User: The target is an archaeal PRC-barrel domain-containing protein: MRAELTSLFGLNIYTNNGVYVGKLQDLVIDVEEQKVTGLAVSDINRELFDISSRGIIIPYRWVITAADIIIIRDVIQRYKKRKED

The starting nanobody is: EVQLVESGGGLVQPGGSLTLSCAASGFTVSDYYNAWYRQAPGKKRELVAGIEKSGSIFYMDSVKGRFTISRDNAKNSVYLQMNSLRAEDTAVYYCAALPGSPPEPFDYWGQGTLVTVSS

The two are predicted to dock like this:
Amino acid sequence: MRAELTSLFGLNIYTNNGVYVGKLQDLVIDVEEQKVTGLAVSDINRELFDISSRGIIIPYRWVITAADIIIIRDVIQRYKKRKED
Amino acid sequence: EVQLVESGGGLVQPGGSLTLSCAASGFTVSDYYNAWYRQAPGKKRELVAGIEKSGSIFYMDSVKGRFTISRDNAKNSVYLQMNSLRAEDTAVYYCAALPGSPPEPFDYWGQGTLVTVSS
């Protein structure tokens, strides 16, 4: 799968449940493997995330589609459950 | 005045077909990622199909080969052709227009149209 990395910056991110997540700020890459491994997300939806940082890192393997919009699997429960524990 | 309105839902027997329509007013539907979502009773809303501004199409595995999304820019409308319907397709179906990029990340959602698949 090939995509121009710069075409993804600034795209809105939604879950596959239609819930807004945030905006793509940057990509995390593994330089040795030359692979995108994560999405650095800003403007995060504070209704879903109760964390102290201004952003989150989402593993790239959660992405379902990434062209005109980014849609990820609904894994937000992991962040909420981890915090409550 | 800005709205999405779904229509075409109803009661159908297993194996039957329905066409859902989504008419947009107050904005141009093709400027957005257009998607159909559904929510069955007691379940989370789930993505069914989507169509990008470019016209590229995505289907979730559960509906591939049975459902077809399309968009008619002249009518400012999005459609979902549903074939080979099963009981598990029973849900309220929602049309959505999701913004791909800022500065205006307003999304639009319709009110939903009920599809019931039952003998």

How does it sit on the target?

Model: All structures and binding effects here are model predictions, not experimental findings. Numbering runs sequentially along each chain, without an antibody scheme, and residues belong to the binder unless marked as the target's.

In CDR3, Leu98 rests against target Tyr14 and Ile69, while the backbone at Pro99 and Gly100 hydrogen-bonds to target Asn12. Tyr33 of CDR1 also meets target Ile69. CDR2 gathers around target Asp68 and places Phe58 on target Ile64. The framework lies along target Asn16 to Gly18, and its Lys44 forms a salt bridge with target Asp74.

User: What happens with phenylalanine 58 to isoleucine and glycine 100 to isoleucine?

Model: Predicted affinity decreases. The mutant has no reliable pose, so the effect of removing the ring on target Ile64 cannot be separated from that of adding bulk beside target Asn12.

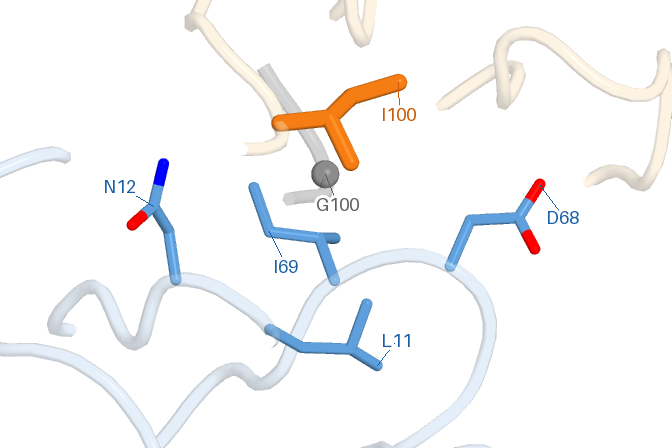
Glycine 100 to isoleucine near target Asn12, Asp68 and Ile69, with the old side chain gray, the new one orange and target residues blue. Each close-up shows one of several predicted models, with close polar atoms joined by dashes; the text follows the consensus of the predictions, so the two can differ.

User: And serine 54 to tyrosine, glycine 100 to serine and aspartate 107 to leucine?

Model: This scores level with the start, which remains the current lead. Tyr54 loses a backbone hydrogen bond to target Asp68, while Ser100 gains contact with that residue. Leu107 still touches target Tyr14 but cannot hydrogen-bond through its side chain. Gains and losses may cancel.

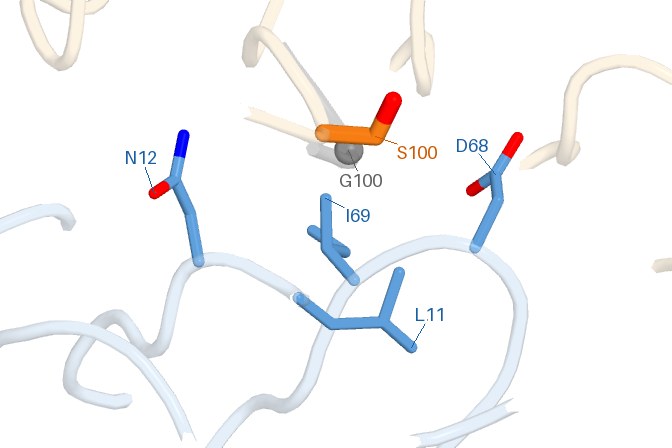
Glycine 100 to serine, with target Asn12, Asp68 and Ile69.

User: Glutamate 52 to glutamine, serine 54 to tryptophan and proline 99 to isoleucine?

Model: The mutant underperforms in silico. The original residues meet target Asp68 and Asn12, but no dependable pose shows what their replacements do.

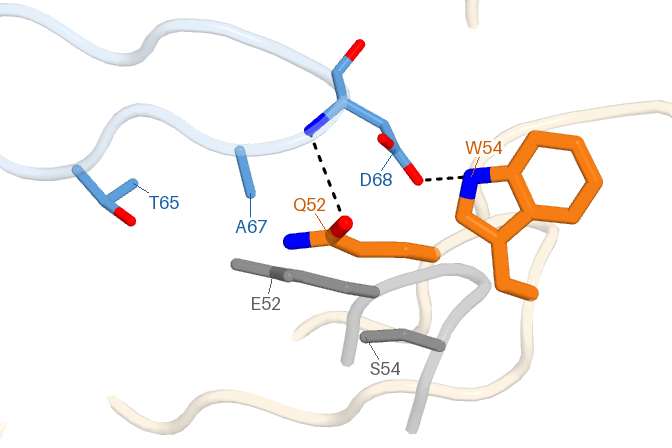
Glutamate 52 to glutamine and serine 54 to tryptophan, near target Asp68.

User: What about glycine 100 to threonine alone?

Model: It is predicted to stabilize the complex and becomes the current lead. Thr100 keeps the backbone hydrogen bond with target Asn12 and adds packing against target Asp68 and Ile69, probably filling space that glycine leaves empty. Elsewhere, Phe58 gains contact with target Thr65.

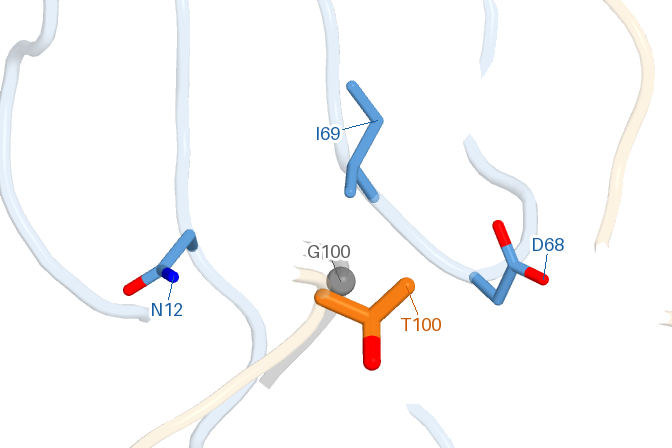
Glycine 100 to threonine, with target Asn12, Asp68 and Ile69.

User: Glutamate 52 to phenylalanine?

Model: Predicted affinity is about the same, so Glu52 stays. The ring removes a negative charge beside target Asp68 and reaches target Ile69, but losses elsewhere, including Leu47 against target Ile71, may offset that.

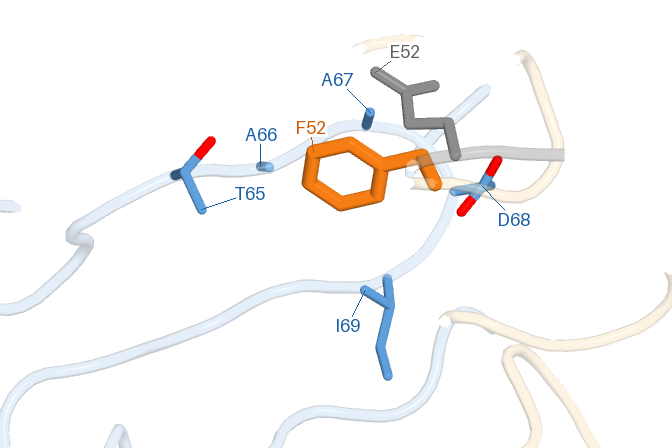
Glutamate 52 to phenylalanine, beside target Ala67, Asp68 and Ile69.

User: Serine 54 to arginine?

Model: It ties with the current lead in silico and is not kept. Either residue only grazes target Asp68, so the added positive charge finds no steady partner.

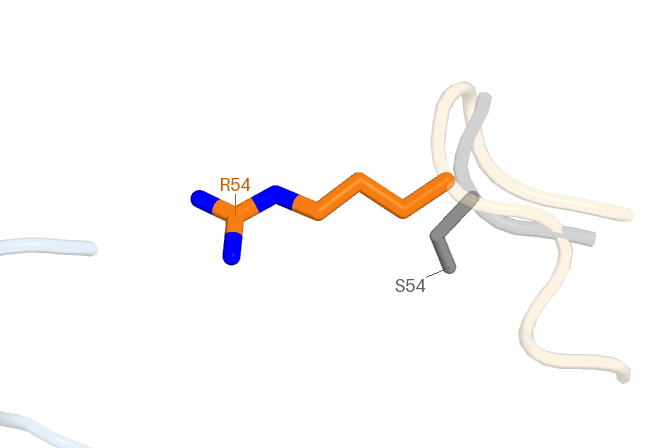
Serine 54 to arginine, with no target residue near enough to draw.

User: Phenylalanine 58 to histidine?

Model: This is a poorer predicted binder. Phe58 covers target Ile64 and Thr65, whereas His58 keeps only the threonine contact. A smaller, more polar ring probably suits the hydrophobic isoleucine less well.

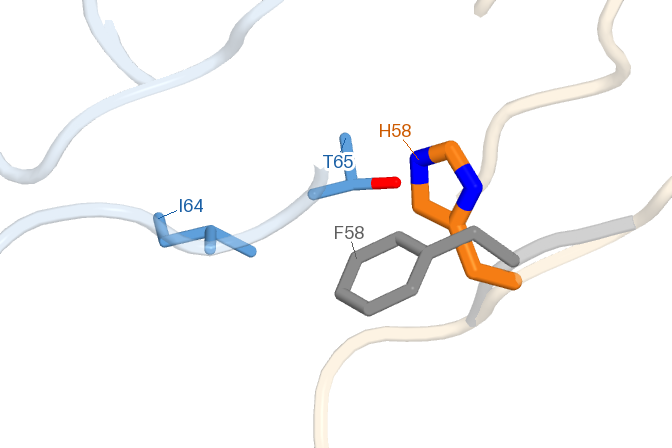
Phenylalanine 58 to histidine, with target Ile64 and Thr65.

User: How about lysine 53 to arginine, serine 101 to threonine and proline 102 to glycine?

Model: Predicted affinity increases, and all three enter the current lead. Arg53 holds target Asp68 as lysine does. Thr101 settles against target Leu11, which serine only brushes, while Gly102 gives up proline's contact with target Lys23. Pro105 now meets target Tyr20, suggesting that the loop shifts, but no single mutation can take the credit.

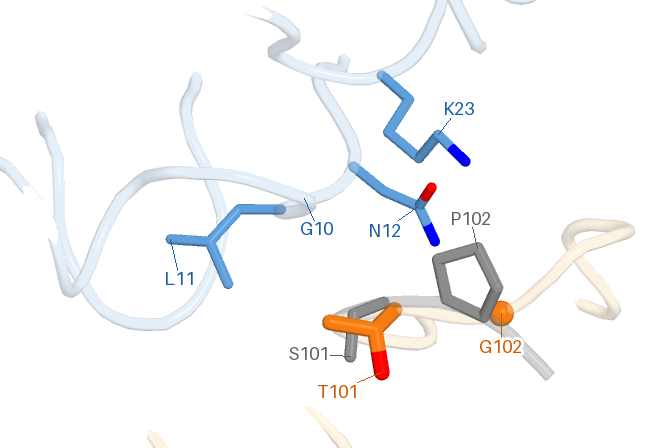
Serine 101 to threonine and proline 102 to glycine, near target Leu11, Asn12 and Lys23.

User: Leucine 98 to asparagine, proline 99 to aspartate and threonine 100 to isoleucine?

Model: The mutant scores far below the current lead and has no trustworthy pose. Polar asparagine may be a poor substitute for leucine against target Tyr14 and Ile69, though the other mutations could contribute.

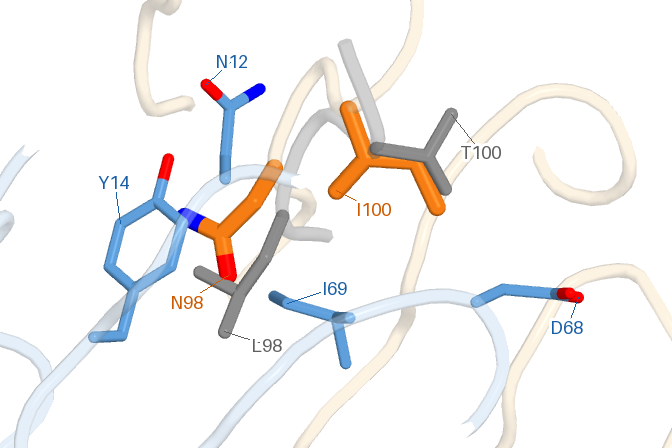
Threonine 100 to isoleucine and leucine 98 to asparagine, with target Asn12, Tyr14 and Ile69.

User: Glutamate 52 to phenylalanine with proline 99 to serine?

Model: The pair is predicted to destabilize the complex. Phe52 reaches target Ile69 and Ser99 adds hydrogen bonds to target Asn12 and Tyr14. However, Glu52's bond to the backbone of target Asp68 disappears, as do Tyr37's contacts with target Thr15 and Asn16. Losing proline's rigidity may also cost something.

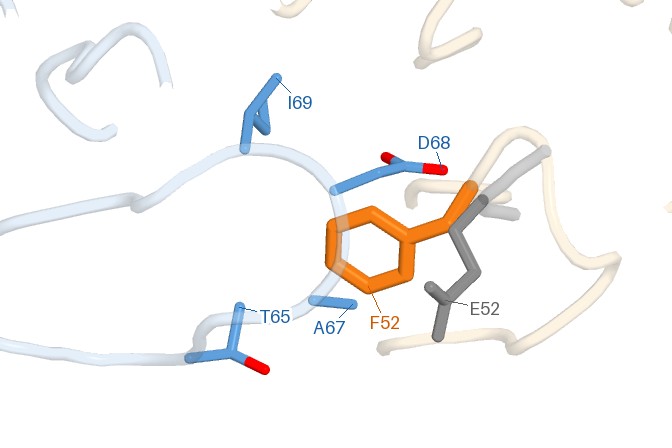
Glutamate 52 to phenylalanine, near target Ala67, Asp68 and Ile69.

User: Glutamate 104 to proline and aspartate 107 to asparagine?

Model: This mutant outperforms the current lead in silico and replaces it. Direct contacts hardly explain why: Glu104 has no steady partner, Pro104 only skims target Tyr20, and Asn107 loses aspartate's hydrogen bond to target Tyr14. Pro99 gains a backbone bond to that tyrosine, so a more favorable loop shape is possible.

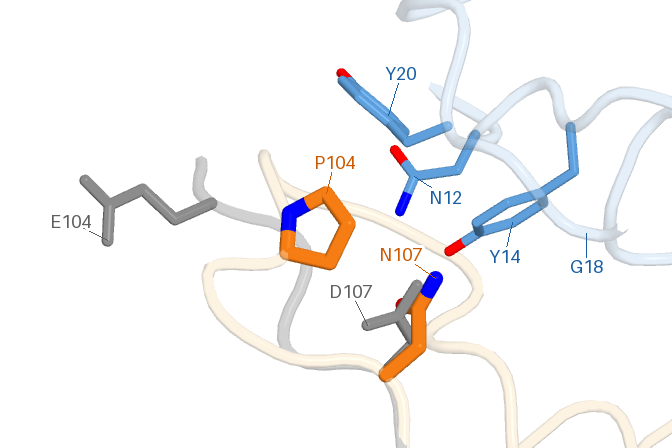
Aspartate 107 to asparagine and glutamate 104 to proline, with target Tyr14, Gly18 and Tyr20.

User: Tyrosine 33 to histidine and phenylalanine 58 to leucine?

Model: Predicted affinity decreases sharply, and the binder cannot be placed with confidence. The original rings cover target Ile69 and Ile64, so shrinking both plausibly weakens hydrophobic packing.

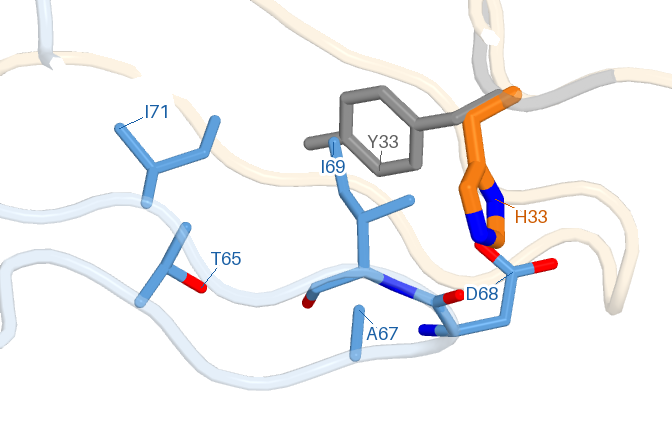
Tyrosine 33 to histidine, laid onto the earlier design's pose near target Ile69 and Ile71.

User: Proline 99 to aspartate by itself?

Model: Predicted binding is essentially unchanged, and the current lead stands. Both residues bond to target Asn12 and Tyr14 through their backbone, which may explain the tolerance.

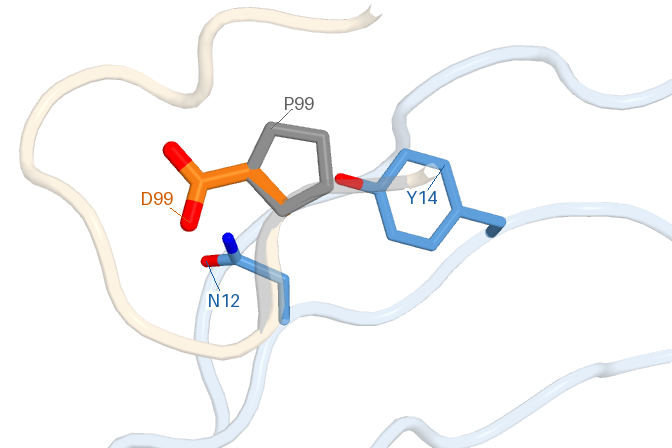
Proline 99 to aspartate, with target Asn12 and Tyr14.

User: Tyrosine 33 to lysine and threonine 100 to isoleucine?

Model: That makes a much poorer predicted binder. Both positions keep their partners, but Phe58 leaves target Ile64, and Leu47 and Thr101 each lose a backbone hydrogen bond. A charged lysine beside target Ile69, or extra bulk at position 100, may disturb the wider fit.

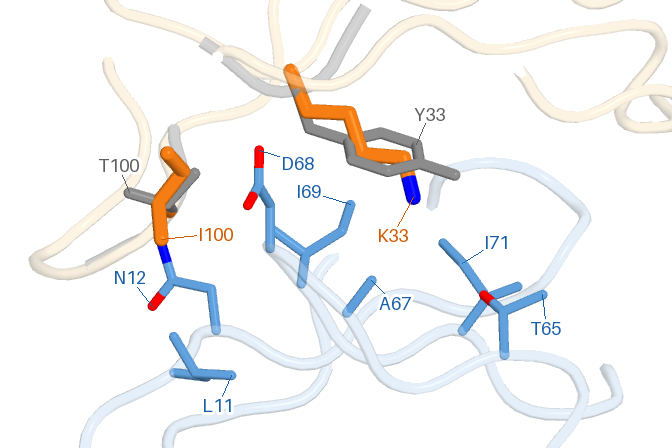
Threonine 100 to isoleucine and tyrosine 33 to lysine, near target Asn12, Asp68 and Ile69.

User: Leucine 98 to tryptophan, threonine 100 to arginine and proline 104 to tyrosine?

Model: These are predicted to destabilize the complex greatly, and no reliable pose emerges. Leu98 and Thr100 already lie against target Ile69, so larger side chains may crowd the site.

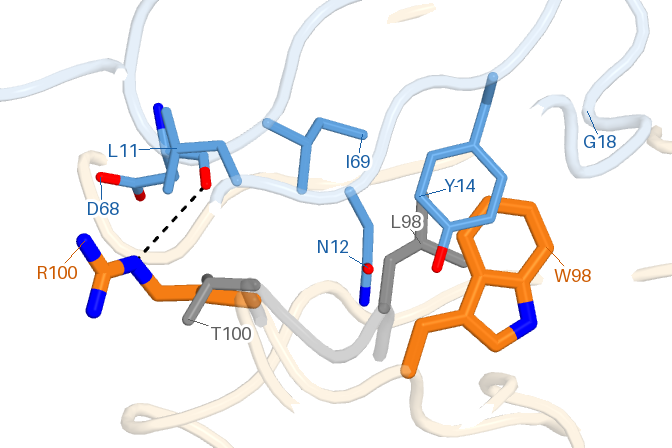
Threonine 100 to arginine and leucine 98 to tryptophan, with target Tyr14, Asp68 and Ile69.

User: Phenylalanine 58 to histidine with threonine 100 to methionine?

Model: It scores below the current lead. Met100 retains threonine's contacts, while His58 has no lasting hold on target Ile64 or Thr65. Histidine is the likelier cause, since it also underperforms alone in an earlier lead.

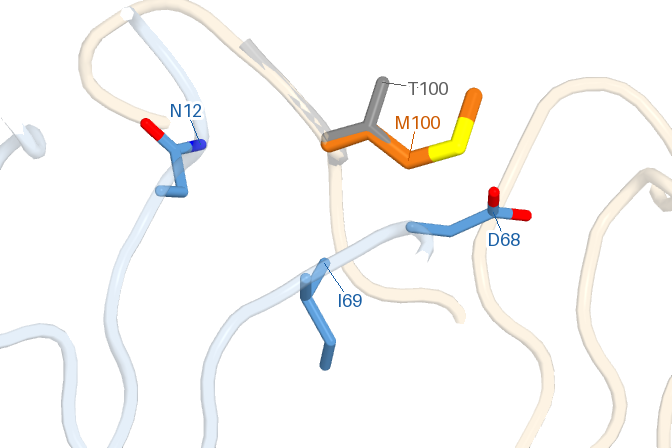
Threonine 100 to methionine, beside target Asn12, Asp68 and Ile69.

User: Arginine 53 to histidine and leucine 98 to glutamine?

Model: The mutant underperforms badly in silico, and its pose is uncertain. In the current lead, Arg53 forms a salt bridge with target Asp68, and Leu98 lies against target Tyr14 and Ile69. Mostly neutral histidine and polar glutamine could each weaken one of these anchors.

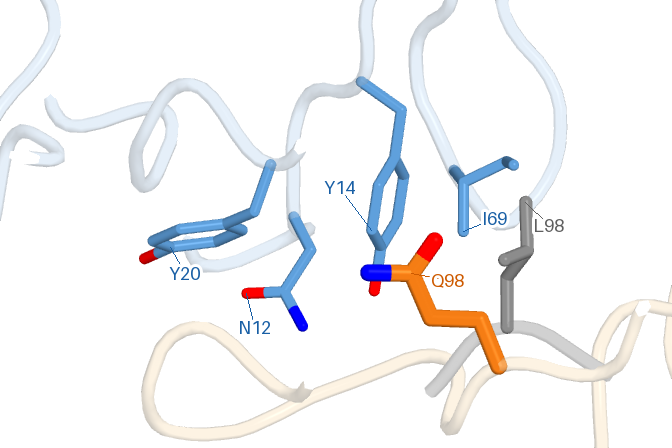
Leucine 98 to glutamine, laid onto the earlier design's pose near target Tyr14 and Ile69.

User: Proline 99 to aspartate with proline 103 to serine?

Model: This is a better predicted binder and becomes the current lead. Asp99 preserves the backbone bonds, while Ser103 hydrogen-bonds to target Asp43, where proline has no steady contact. Thr101 trades target Leu11 and Asn12 for a backbone bond to target Lys23. Since Asp99 alone changes little, the gain probably comes from Ser103, by itself or together with Asp99.

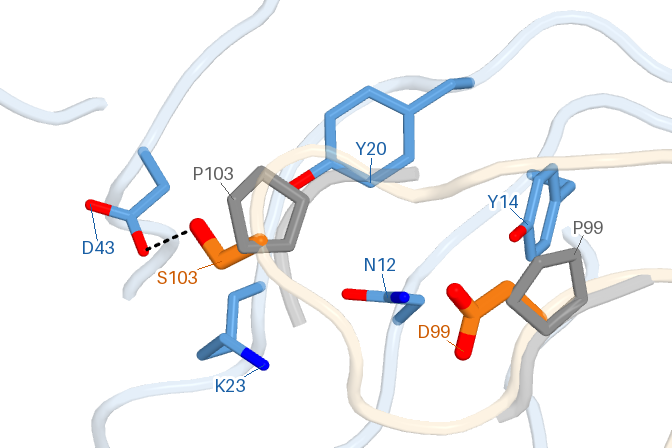
Proline 99 to aspartate and proline 103 to serine, with target Asn12, Tyr14, Lys23 and Asp43.

User: Glutamate 52 to arginine and leucine 98 to isoleucine?

Model: Predicted affinity decreases steeply. Arg52 hydrogen-bonds to target Thr65 and Ala67, but loses glutamate's bond to the backbone of target Asp68 and forms no salt bridge there. Ile98 keeps leucine's partners. Phe58 slips off target Ile64 and Ser103 off target Asp43, so either mutation may be shifting the binder.

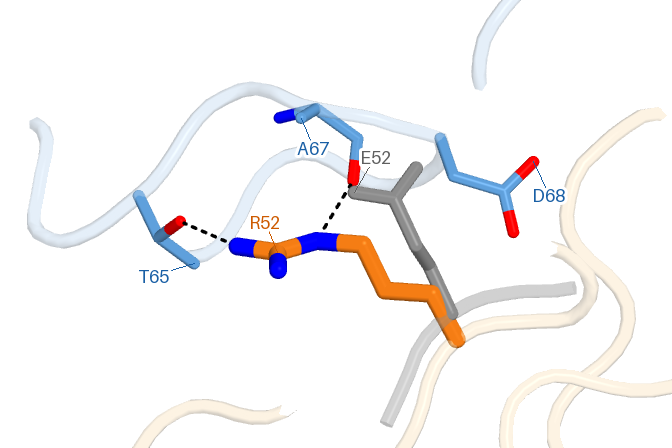
Glutamate 52 to arginine, near target Thr65, Ala67 and Asp68.

User: Which design comes out best overall?

Model: The current lead, which scores far above the start and has a confidently predicted interface: EVQLVESGGGLVQPGGSLTLSCAASGFTVSDYYNAWYRQAPGKKRELVAGIERSGSIFYMDSVKGRFTISRDNAKNSVYLQMNSLRAEDTAVYYCAALDTTGSPPFNYWGQGTLVTVSS

It carries lysine 53 to arginine, proline 99 to aspartate, glycine 100 to threonine, serine 101 to threonine, proline 102 to glycine, proline 103 to serine, glutamate 104 to proline and aspartate 107 to asparagine.

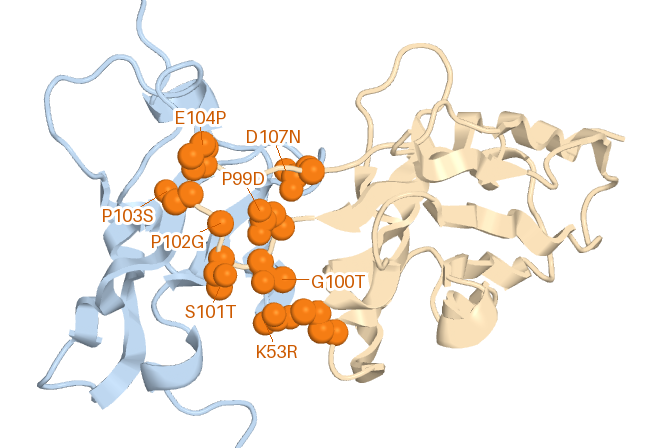
The final complex, with the target pale blue, the binder pale orange and side chains that differ from the start as orange spheres.

User: So what does this target want from a binder?

Model: The predictions favor hydrophobic cover: Tyr33 on target Ile69 and Ile71, Phe58 on target Ile64, and Leu98 on target Tyr14 and Ile69. Every mutant altering one of these underperforms, although only position 58 is changed alone.

Around that core, they favor CDR3 backbone hydrogen bonds to target Asn12 and Tyr14, a compact threonine at 100, and a serine at 103 that can reach target Asp43. The best design also pairs positive Arg53 and Lys44 with target Asp68 and Asp74, respectively, and keeps the framework along target Asn16 to Gly18.

They argue against polar or bulky replacements at 98 and side chains larger than threonine at 100, though that evidence comes from combined mutations. Nor do they reward replacing Glu52 merely because it sits beside a like charge: no mutant that does so improves predicted binding, and new local contacts can come with losses elsewhere.